A surface that mixes oily and charged side chains sets a binder a chemical problem: how to cover the nonpolar part without stranding the polar groups around it. The site here has that mixture, and belongs to a Eubacteriales protein annotated as dephospho-CoA kinase/protein folding accessory domain-containing protein. The binder is a nanobody. Nothing has been assayed, so all structures and effects on binding are a model's predictions.

Target sequence: MQGVERHKVRLLPHCEEWKEEFEEVKKQLKEIFGDNVNYIQHVGSTSISGIYAKPILDIAIVLKSFEDMNIEGMKKAGYDYCGTQNNKKNRYLFVLRGEGEISLRHIHCYESNNVDFYFVTRFRDFLNEHKEYAKEYSDLKISLAKQYPDDRNTYTDKKESFVRMIYQKIDSGKYKGDIIK

Starting nanobody: QVQLQESGGGLVQAGGSLRLSCAASGGTSLIYVMGWFRQAPGKEREFVAASVWILNLTYYADSVRGRFTISRDNAKNTVYLEMNSLKPEDTAVYYCAAPSQPGGNPPEPEDYDFWGQGTQVTVSS

Folding the sequences together gives this model.
Amino acid sequence: MQGVERHKVRLLPHCEEWKEEFEEVKKQLKEIFGDNVNYIQHVGSTSISGIYAKPILDIAIVLKSFEDMNIEGMKKAGYDYCGTQNNKKNRYLFVLRGEGEISLRHIHCYESNNVDFYFVTRFRDFLNEHKEYAKEYSDLKISLAKQYPDDRNTYTDKKESFVRMIYQKIDSGKYKGDIIK
Amino acid sequence: QVQLQESGGGLVQAGGSLRLSCAASGGTSLIYVMGWFRQAPGKEREFVAASVWILNLTYYADSVRGRFTISRDNAKNTVYLEMNSLKPEDTAVYYCAAPSQPGGNPPEPEDYDFWGQGTQVTVSS
Repeated sequence: MQGVERHKVRLLPHCEEWKEEFEEVKKQLKEIFGDNVNYIQHVGSTSISGIYAKPILDIAIVLKSFEDMNIEGMKKAGYDYCGTQNNKKNRYLFVLRGEGEISLRHIHCYESNNVDFYFVTRFRDFLNEHKEYAKEYSDLKISLAKQYPDDRNTYTDKKESFVRMIYQKIDSGKYKGDIIK
Repeated sequence: QVQLQESGGGLVQAGGSLRLSCAASGGTSLIYVMGWFRQAPGKEREFVAASVWILNLTYYADSVRGRFTISRDNAKNTVYLEMNSLKPEDTAVYYCAAPSQPGGNPPEPEDYDFWGQGTQVTVSS
């Protein structure tokens, strides 16, 4: 991954090597977490073909149990353990950083009963199946990156209405999608 | 901000039925995940039912499964809890709740950020 400095916004056109890095990291995560793994998926904008994305690899992993979560294995692999997100016990984050506080990889950990995994995979799948909406998302991100190059938080917040519109379309179409293994 | 308003509570005899409503307004207009919780006097708030629209999934506490049904009317931005075969132990204040972001663990009250004021359901023995 090319990475992005903390709190900054930088976009690149879709890079096919992002999929290859995902496959390599997936193998590493399977070795670290072993039989505790239910699902490992490439998510976020780098998993959507033909669009501009922040060059940070987002991976969603579903674990059978957080009691057996191999935090030390992740630390030995170079990840920062960022703990729970928003005081919610069902979300954990690991971040791989490069030189100069650059974010390279975000590993989003969920328990089996957490539905966030399905929201992020459904969002990815819908945009990969509907190029017109993928283009709208890409154009929106390019515009926001020009307006907020040093303010990732505002960039993320301003995308909120588009993300909600996509979820509304998924819901109204009664899309169920397959769970990918 | 999303605002939630419950209605439809009241007094009913054991074996009876009630339909609770939760109308959502303000903020984003569509609720993707919604939960129903209840709290009896002197007890902790407990999970009743939840719906995750994007997944077409519903969740029920074991104590209400087969008796309660959760449903939604998108045109009215309203969610319902149809309660049948009511028992005295169903007596409680019923709350609807929604998270600020899609997802979470639907039975967990800590994953919900917006709460209604509640509606009283009383089931006479």

Numbering runs sequentially along each chain rather than by an antibody scheme. The target's helices present nonpolar V115, Y118, F119, Y167 and I170 among charged D116, R122, R164 and D171, with E111, N113 and N114 in a neighbouring loop. Each step makes one or more substitutions in the binder and is compared with the reference, the best design so far, initially the starting nanobody.

Step 1. Could you help me understand how N105D, in CDR3, affects recognition of the target?

Prediction: Recognition suffers. The binder's N105 rests against target N90 and N113, whereas the aspartate variant cannot be placed with confidence. The shape hardly changes, so the likely trouble is a negative charge near the target's acidic E111 and D116.

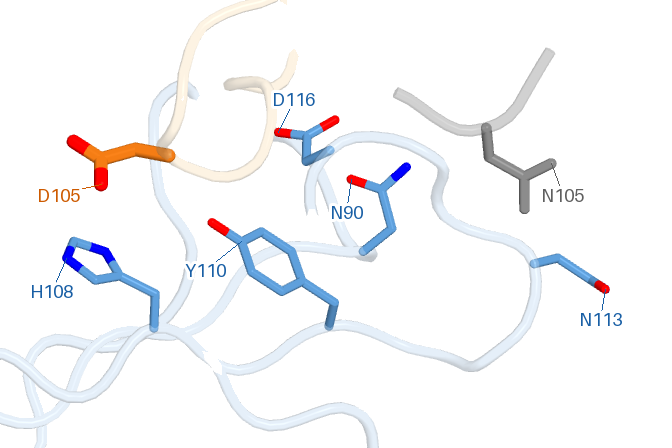
N105D, laid onto the earlier pose near target N90, N113 and D116, with the old side chain gray, the new one orange and target residues blue. Dashes in these pictures mark polar contacts in a single prediction; only those that persist from model to model count as bonds in the text.

Step 2. Does the N105S variant lose affinity for the target?

Prediction: No, modelled affinity is about the same. Serine trades the asparagine's contacts with target N90 and N113 for a hydrogen bond to N90. A smaller, neutral polar group seems acceptable here, but the reference keeps N105.

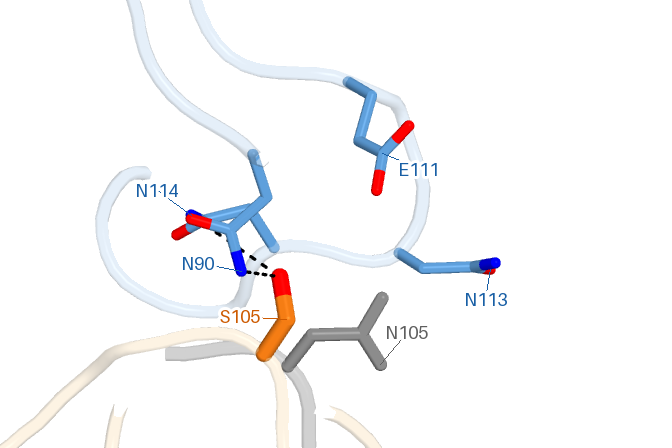
N105S with target N90, E111, N113 and N114.

Step 3. In your view, is G104N+E110D, both in CDR3, a gain or a loss for binding?

Prediction: Seemingly a loss, and no reliable pose emerges. In the reference, the backbone of binder G104 hydrogen-bonds to the backbone of target V115 and to D116, while binder E110 only grazes target K88 and K89. The glycine's closer involvement makes it the stronger suspect, though the pair cannot separate the effects.

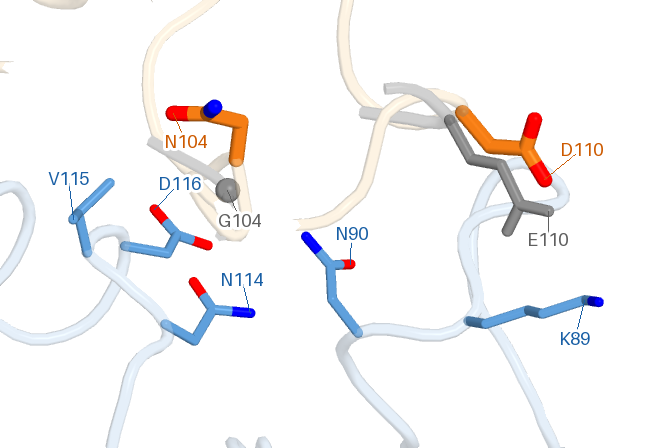
G104N+E110D with target K89, N90, V115 and D116.

Step 4. What does G104P do to recognition?

Prediction: Recognition suffers, and the binding geometry becomes uncertain. Proline has no backbone NH to donate and restricts how the loop bends. Either property could disrupt the glycine's hydrogen bonds to target V115 and D116.

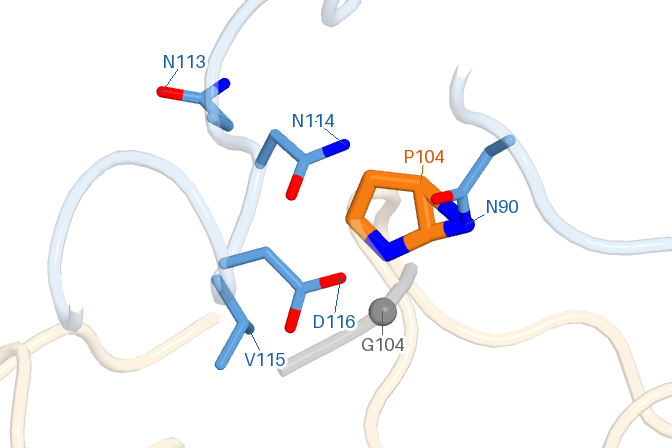
G104P with target N114, V115 and D116.

Step 5. Does the G104L variant lose affinity?

Prediction: Yes, computed affinity falls, again without a dependable pose. Leucine keeps the backbone NH, so a missing donor cannot be the whole explanation. More probably, the close approach to target V115 and D116 needs glycine's small size or its freedom to bend.

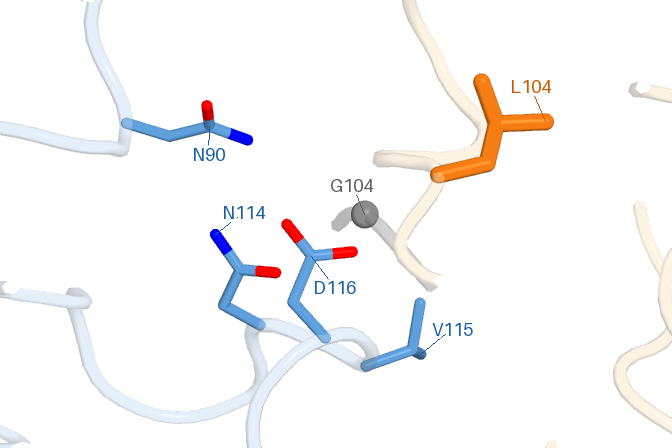
G104L with target N90, V115 and D116.

Step 6. Would you call L55A+P106S, in CDR2 and CDR3 respectively, a gain or a loss?

Prediction: Seemingly a loss, with no trustworthy placement. Binder L55 lies against target V115, Y118 and R122, and binder P106 also covers V115. Both substitutions remove nonpolar surface from around that valine, and either could be responsible.

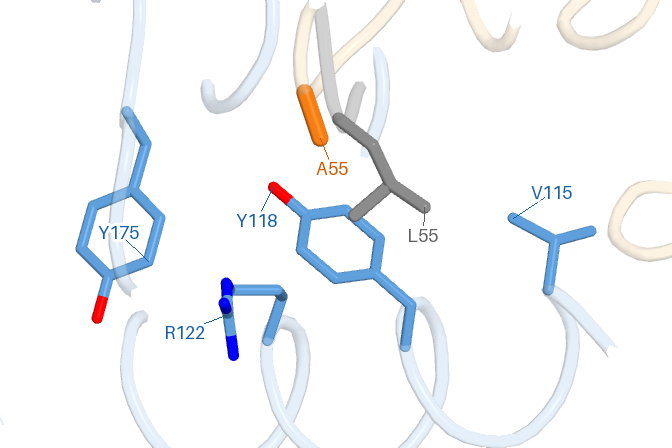
L55A with target V115, Y118 and R122.

Step 7. How does I54R+G103N, in CDR2 and CDR3, affect recognition?

Prediction: Recognition suffers, and the model cannot settle on a complex. Binder I54 sits against target F119 and Y167, while binder G103 only skims V115, D116 and F119. A long, charged arginine plausibly suits the aromatic patch poorly, but the asparagine may contribute too.

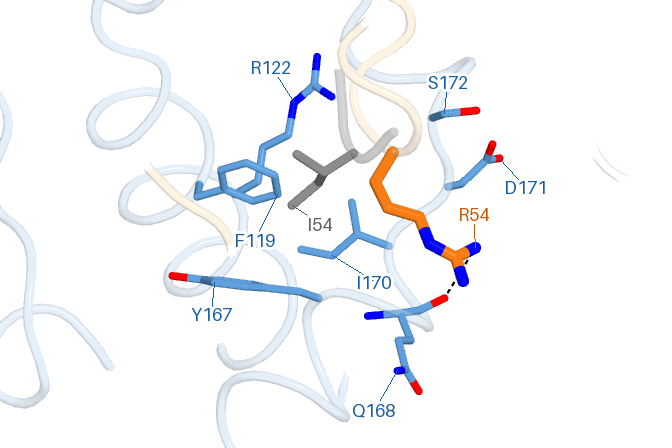
I54R with target F119, R122, Y167 and D171.

Step 8. Does V52F, in CDR2, cost affinity?

Prediction: Yes, affinity is expected to drop, and the pose is left in doubt. The binder's valine nestles against target V115 and F119. Phenylalanine is also nonpolar, which suggests that its ring is too large for the space.

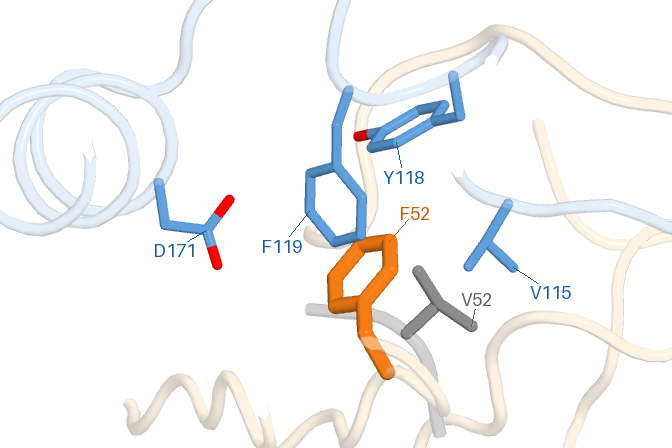
V52F with target V115, Y118 and F119.

Step 9. Would you judge I54V a gain or a loss for binding?

Prediction: Seemingly a gain, and it becomes the reference. Isoleucine meets target F119 and Y167; valine keeps F119 and meets I170 and D171 in place of Y167. Binder Y32, in CDR1, loses its contact with F119. Removing a methyl group may let CDR2 sit differently against the helix while staying nonpolar.

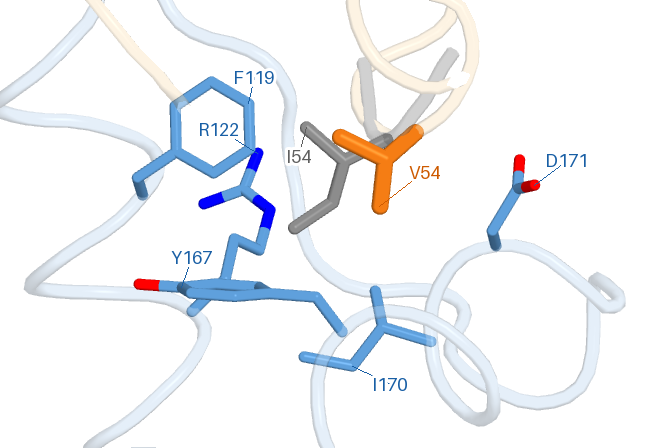
I54V with target F119, Y167, I170 and D171.

Step 10. Could you explain the effect of L55V on recognition?

Prediction: Recognition improves, and L55V is carried forward with I54V. In the reference, the leucine now contacts target Y118 and F119; valine holds both and adds R122. Binder L57 comes to rest on target Y118 and binder Y59 on V115, although binder Y32 gives up a hydrogen bond to the backbone of target R164. The shorter side chain appears to let more of CDR2 reach the surface.

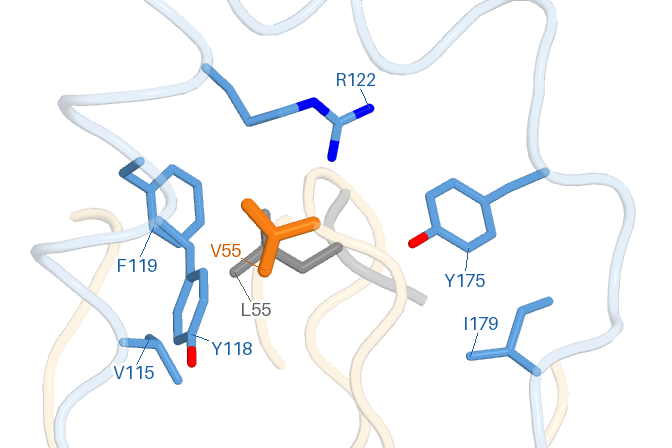
L55V with target V115, Y118, F119 and R122.

Step 11. Does the W53S variant, altered in CDR2, lose affinity?

Prediction: No, it gains modelled affinity, and W53S joins the reference. The tryptophan only brushes target D171 and Y175, and serine is just as peripheral, near F119 and D171. Elsewhere, binder Y32 regains target F119, the backbone of binder V54 hydrogen-bonds to target D171, and binder Y59 bonds to the backbone of target N113. The salt bridge from framework R72 to target D171 is lost. Shedding an underused ring may allow the neighbours to fit better.

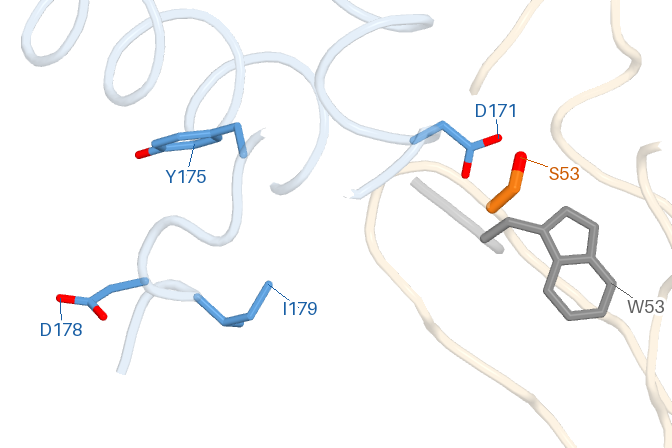
W53S with target D171, Y175 and D178.

Step 12. Is G103R a gain or a loss, in your view?

Prediction: Seemingly neither, so the reference stands. Glycine lightly touches target V115, D116 and F119, and arginine does little more than skirt V115 and D116. Binder N105 gains hydrogen bonds to target N114, including its backbone, with no clear overall benefit. This position evidently has room for a side chain.

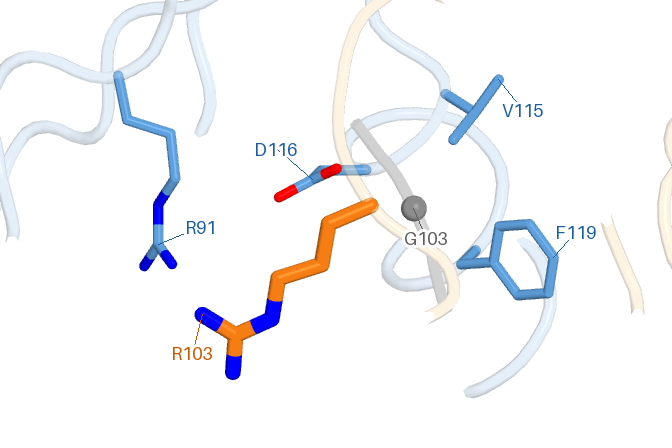
G103R with target R91, V115, D116 and F119.

Step 13. What happens to recognition with N56G+G103R, in CDR2 and CDR3?

Prediction: Recognition suffers. Binder position 56 has no lasting target contact as either residue. Binder R103 approaches the like charge of target R91, while binder D111 gains a salt bridge to target K88. Since G103R alone is neutral, suspicion falls on N56G in this pairing, perhaps through a loosened CDR2; the contacts do not settle the cause.

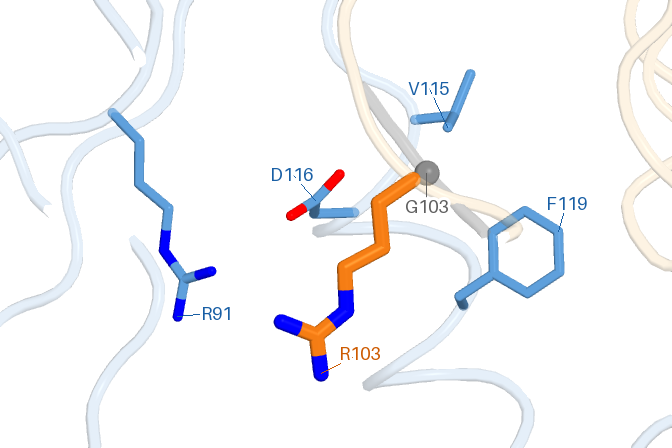
G103R with target R91, V115, D116 and F119.

Step 14. Does S100A+G103R, both in CDR3, lose affinity?

Prediction: No, computed affinity is roughly preserved, and the reference is unchanged. Neither serine nor alanine at binder position 100 holds a steady contact. Binder R103 leans on target D116, and binder N105 again bonds to target N114. The arginine is also close to target R91, so that proximity need not bring a loss.

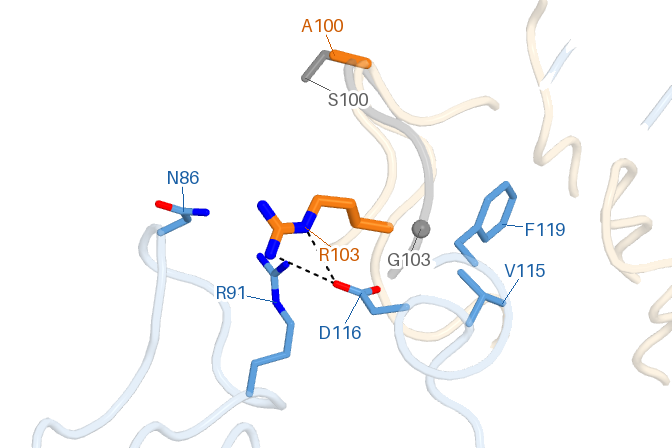
S100A+G103R with target R91, V115, D116 and F119.

Step 15. Would you tell me whether V55S+G104E is a gain or a loss?

Prediction: Seemingly a large loss, with no credible pose. Serine removes the nonpolar surface that binder V55 offers target Y118 and F119. Glutamate puts bulk and negative charge where binder G104 bonds to target V115 and acidic D116. Both look unfavourable, and their shares cannot be separated.

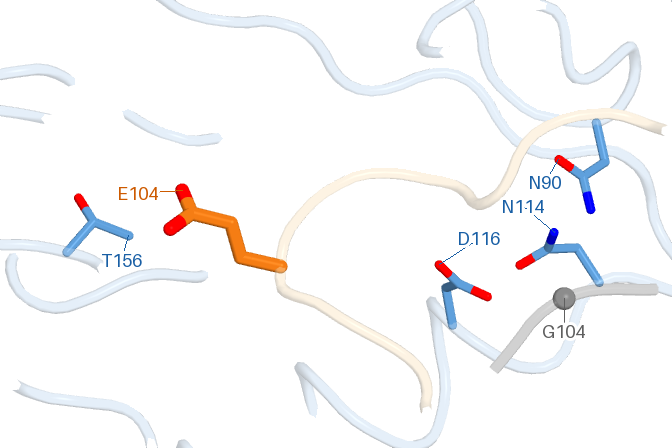
G104E, laid onto the earlier pose, with target N90, N114 and D116.

Step 16. How does N105D affect recognition in the present reference?

Prediction: Recognition suffers severely, and the variant has no well-defined placement. Binder N105 now hydrogen-bonds to target E111 as well as contacting N90 and N113. Aspartate would replace the donating amide with a carboxylate facing another carboxylate, which fits the charge explanation from step 1.

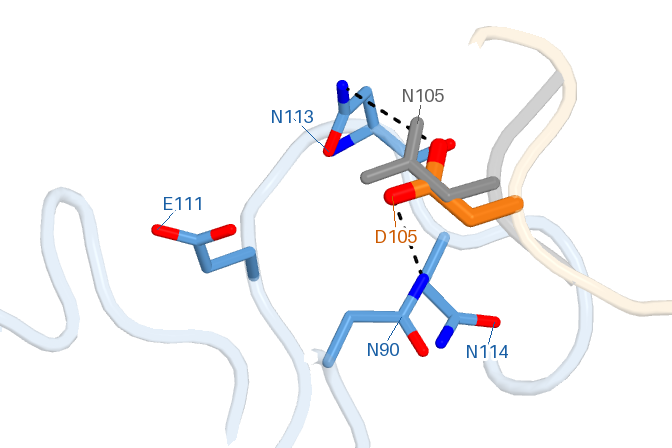
N105D with target N90, E111, N113 and N114.

Step 17. Does P99T+G103R, both in CDR3, lose affinity?

Prediction: No, modelled affinity rises greatly, and both substitutions enter the reference. Binder position 99 makes no steady contact before or after, and R103 still only grazes target V115 and D116. Elsewhere, binder L30 in CDR1 reaches target Y167, and binder N105 settles against target E111 and hydrogen-bonds to N114. Given step 12, P99T seems to make the difference, perhaps by freeing the base of CDR3. Whether it would help without R103 is untested.

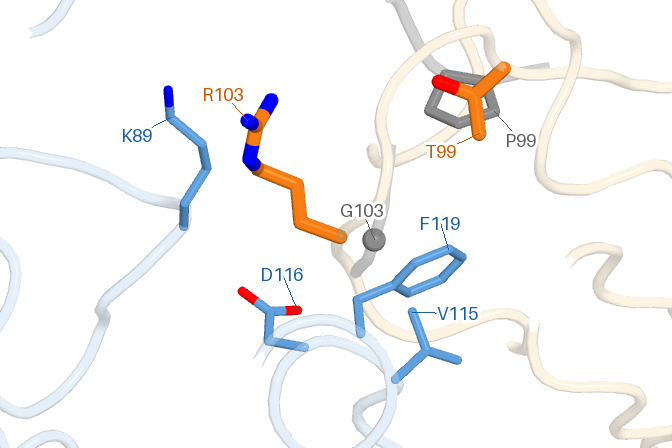
P99T+G103R with target K89, V115, D116 and F119.

Step 18. Do you see L57R+D111W, in CDR2 and CDR3, as a gain or a loss?

Prediction: Seemingly a wash, and neither is kept. The binder's new arginine lies against target Y118 as the leucine does. Its tryptophan reaches target K88 and N90, where the aspartate has no steady partner, and the backbone of binder G104 gains a bond to target N114. Against this, binder E108 nears the like charge of target E111, and binder Y59 loses its bond to the backbone of target N113. These changes may cancel.

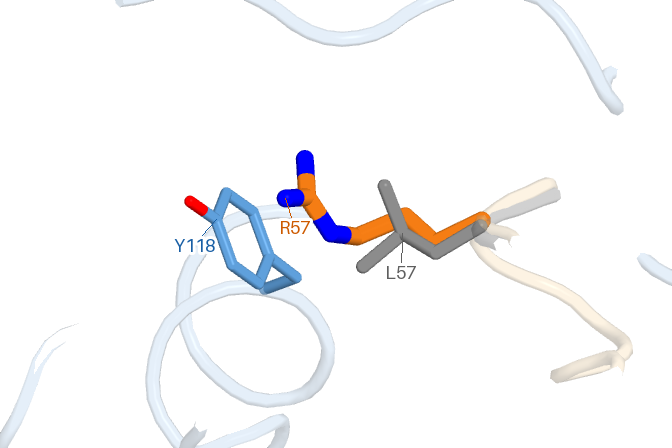
L57R with target Y118.

The best design overall is the one from step 17. It carries W53S+I54V+L55V+P99T+G103R, has a confidently modelled interface, and is predicted to bind far better than the starting nanobody.

Final nanobody: QVQLQESGGGLVQAGGSLRLSCAASGGTSLIYVMGWFRQAPGKEREFVAASVSVVNLTYYADSVRGRFTISRDNAKNTVYLEMNSLKPEDTAVYYCAATSQPRGNPPEPEDYDFWGQGTQVTVSS

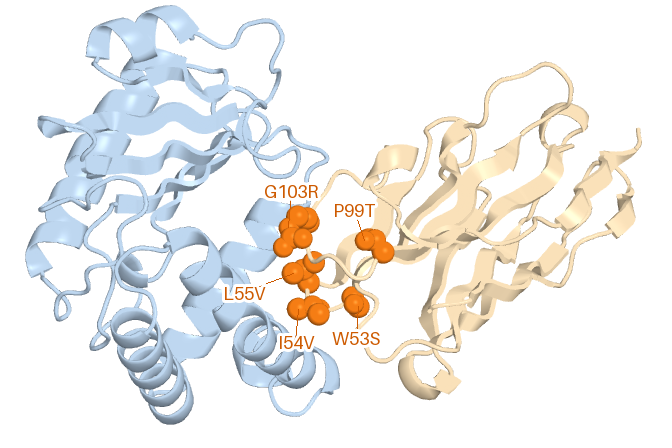
The whole final complex, with the target pale blue, the binder pale orange and the side chains that differ from the start as orange spheres.

For this target, the predictions favor compact nonpolar side chains over the helical patch. Binder V52, V54 and V55 all meet target F119, and between them reach V115, Y118, R122, Y167, I170 and D171. Binder L30, Y32 and P102 cover target Y167, with the latter two also on F119, while binder P106 covers V115. Valine outperforms the larger residues tried at 52, 54 and 55, and serine is preferred to tryptophan at 53. Going to alanine or serine at 55, or arginine at 54, looks risky, though each appears only in a pair.

At the polar edge, the predictions favor glycine at binder position 104, whose backbone bonds to target V115 and D116, and a neutral polar residue at 105, where asparagine engages target E111 and N114. Binder Y59 adds a hydrogen bond to the backbone of target N113. Threonine at 99 together with arginine at 103 is favored, apparently for an indirect effect on fit. The clearest things to avoid are an aromatic ring at 52, any of the tested replacements for glycine at 104, and negative charge at 105.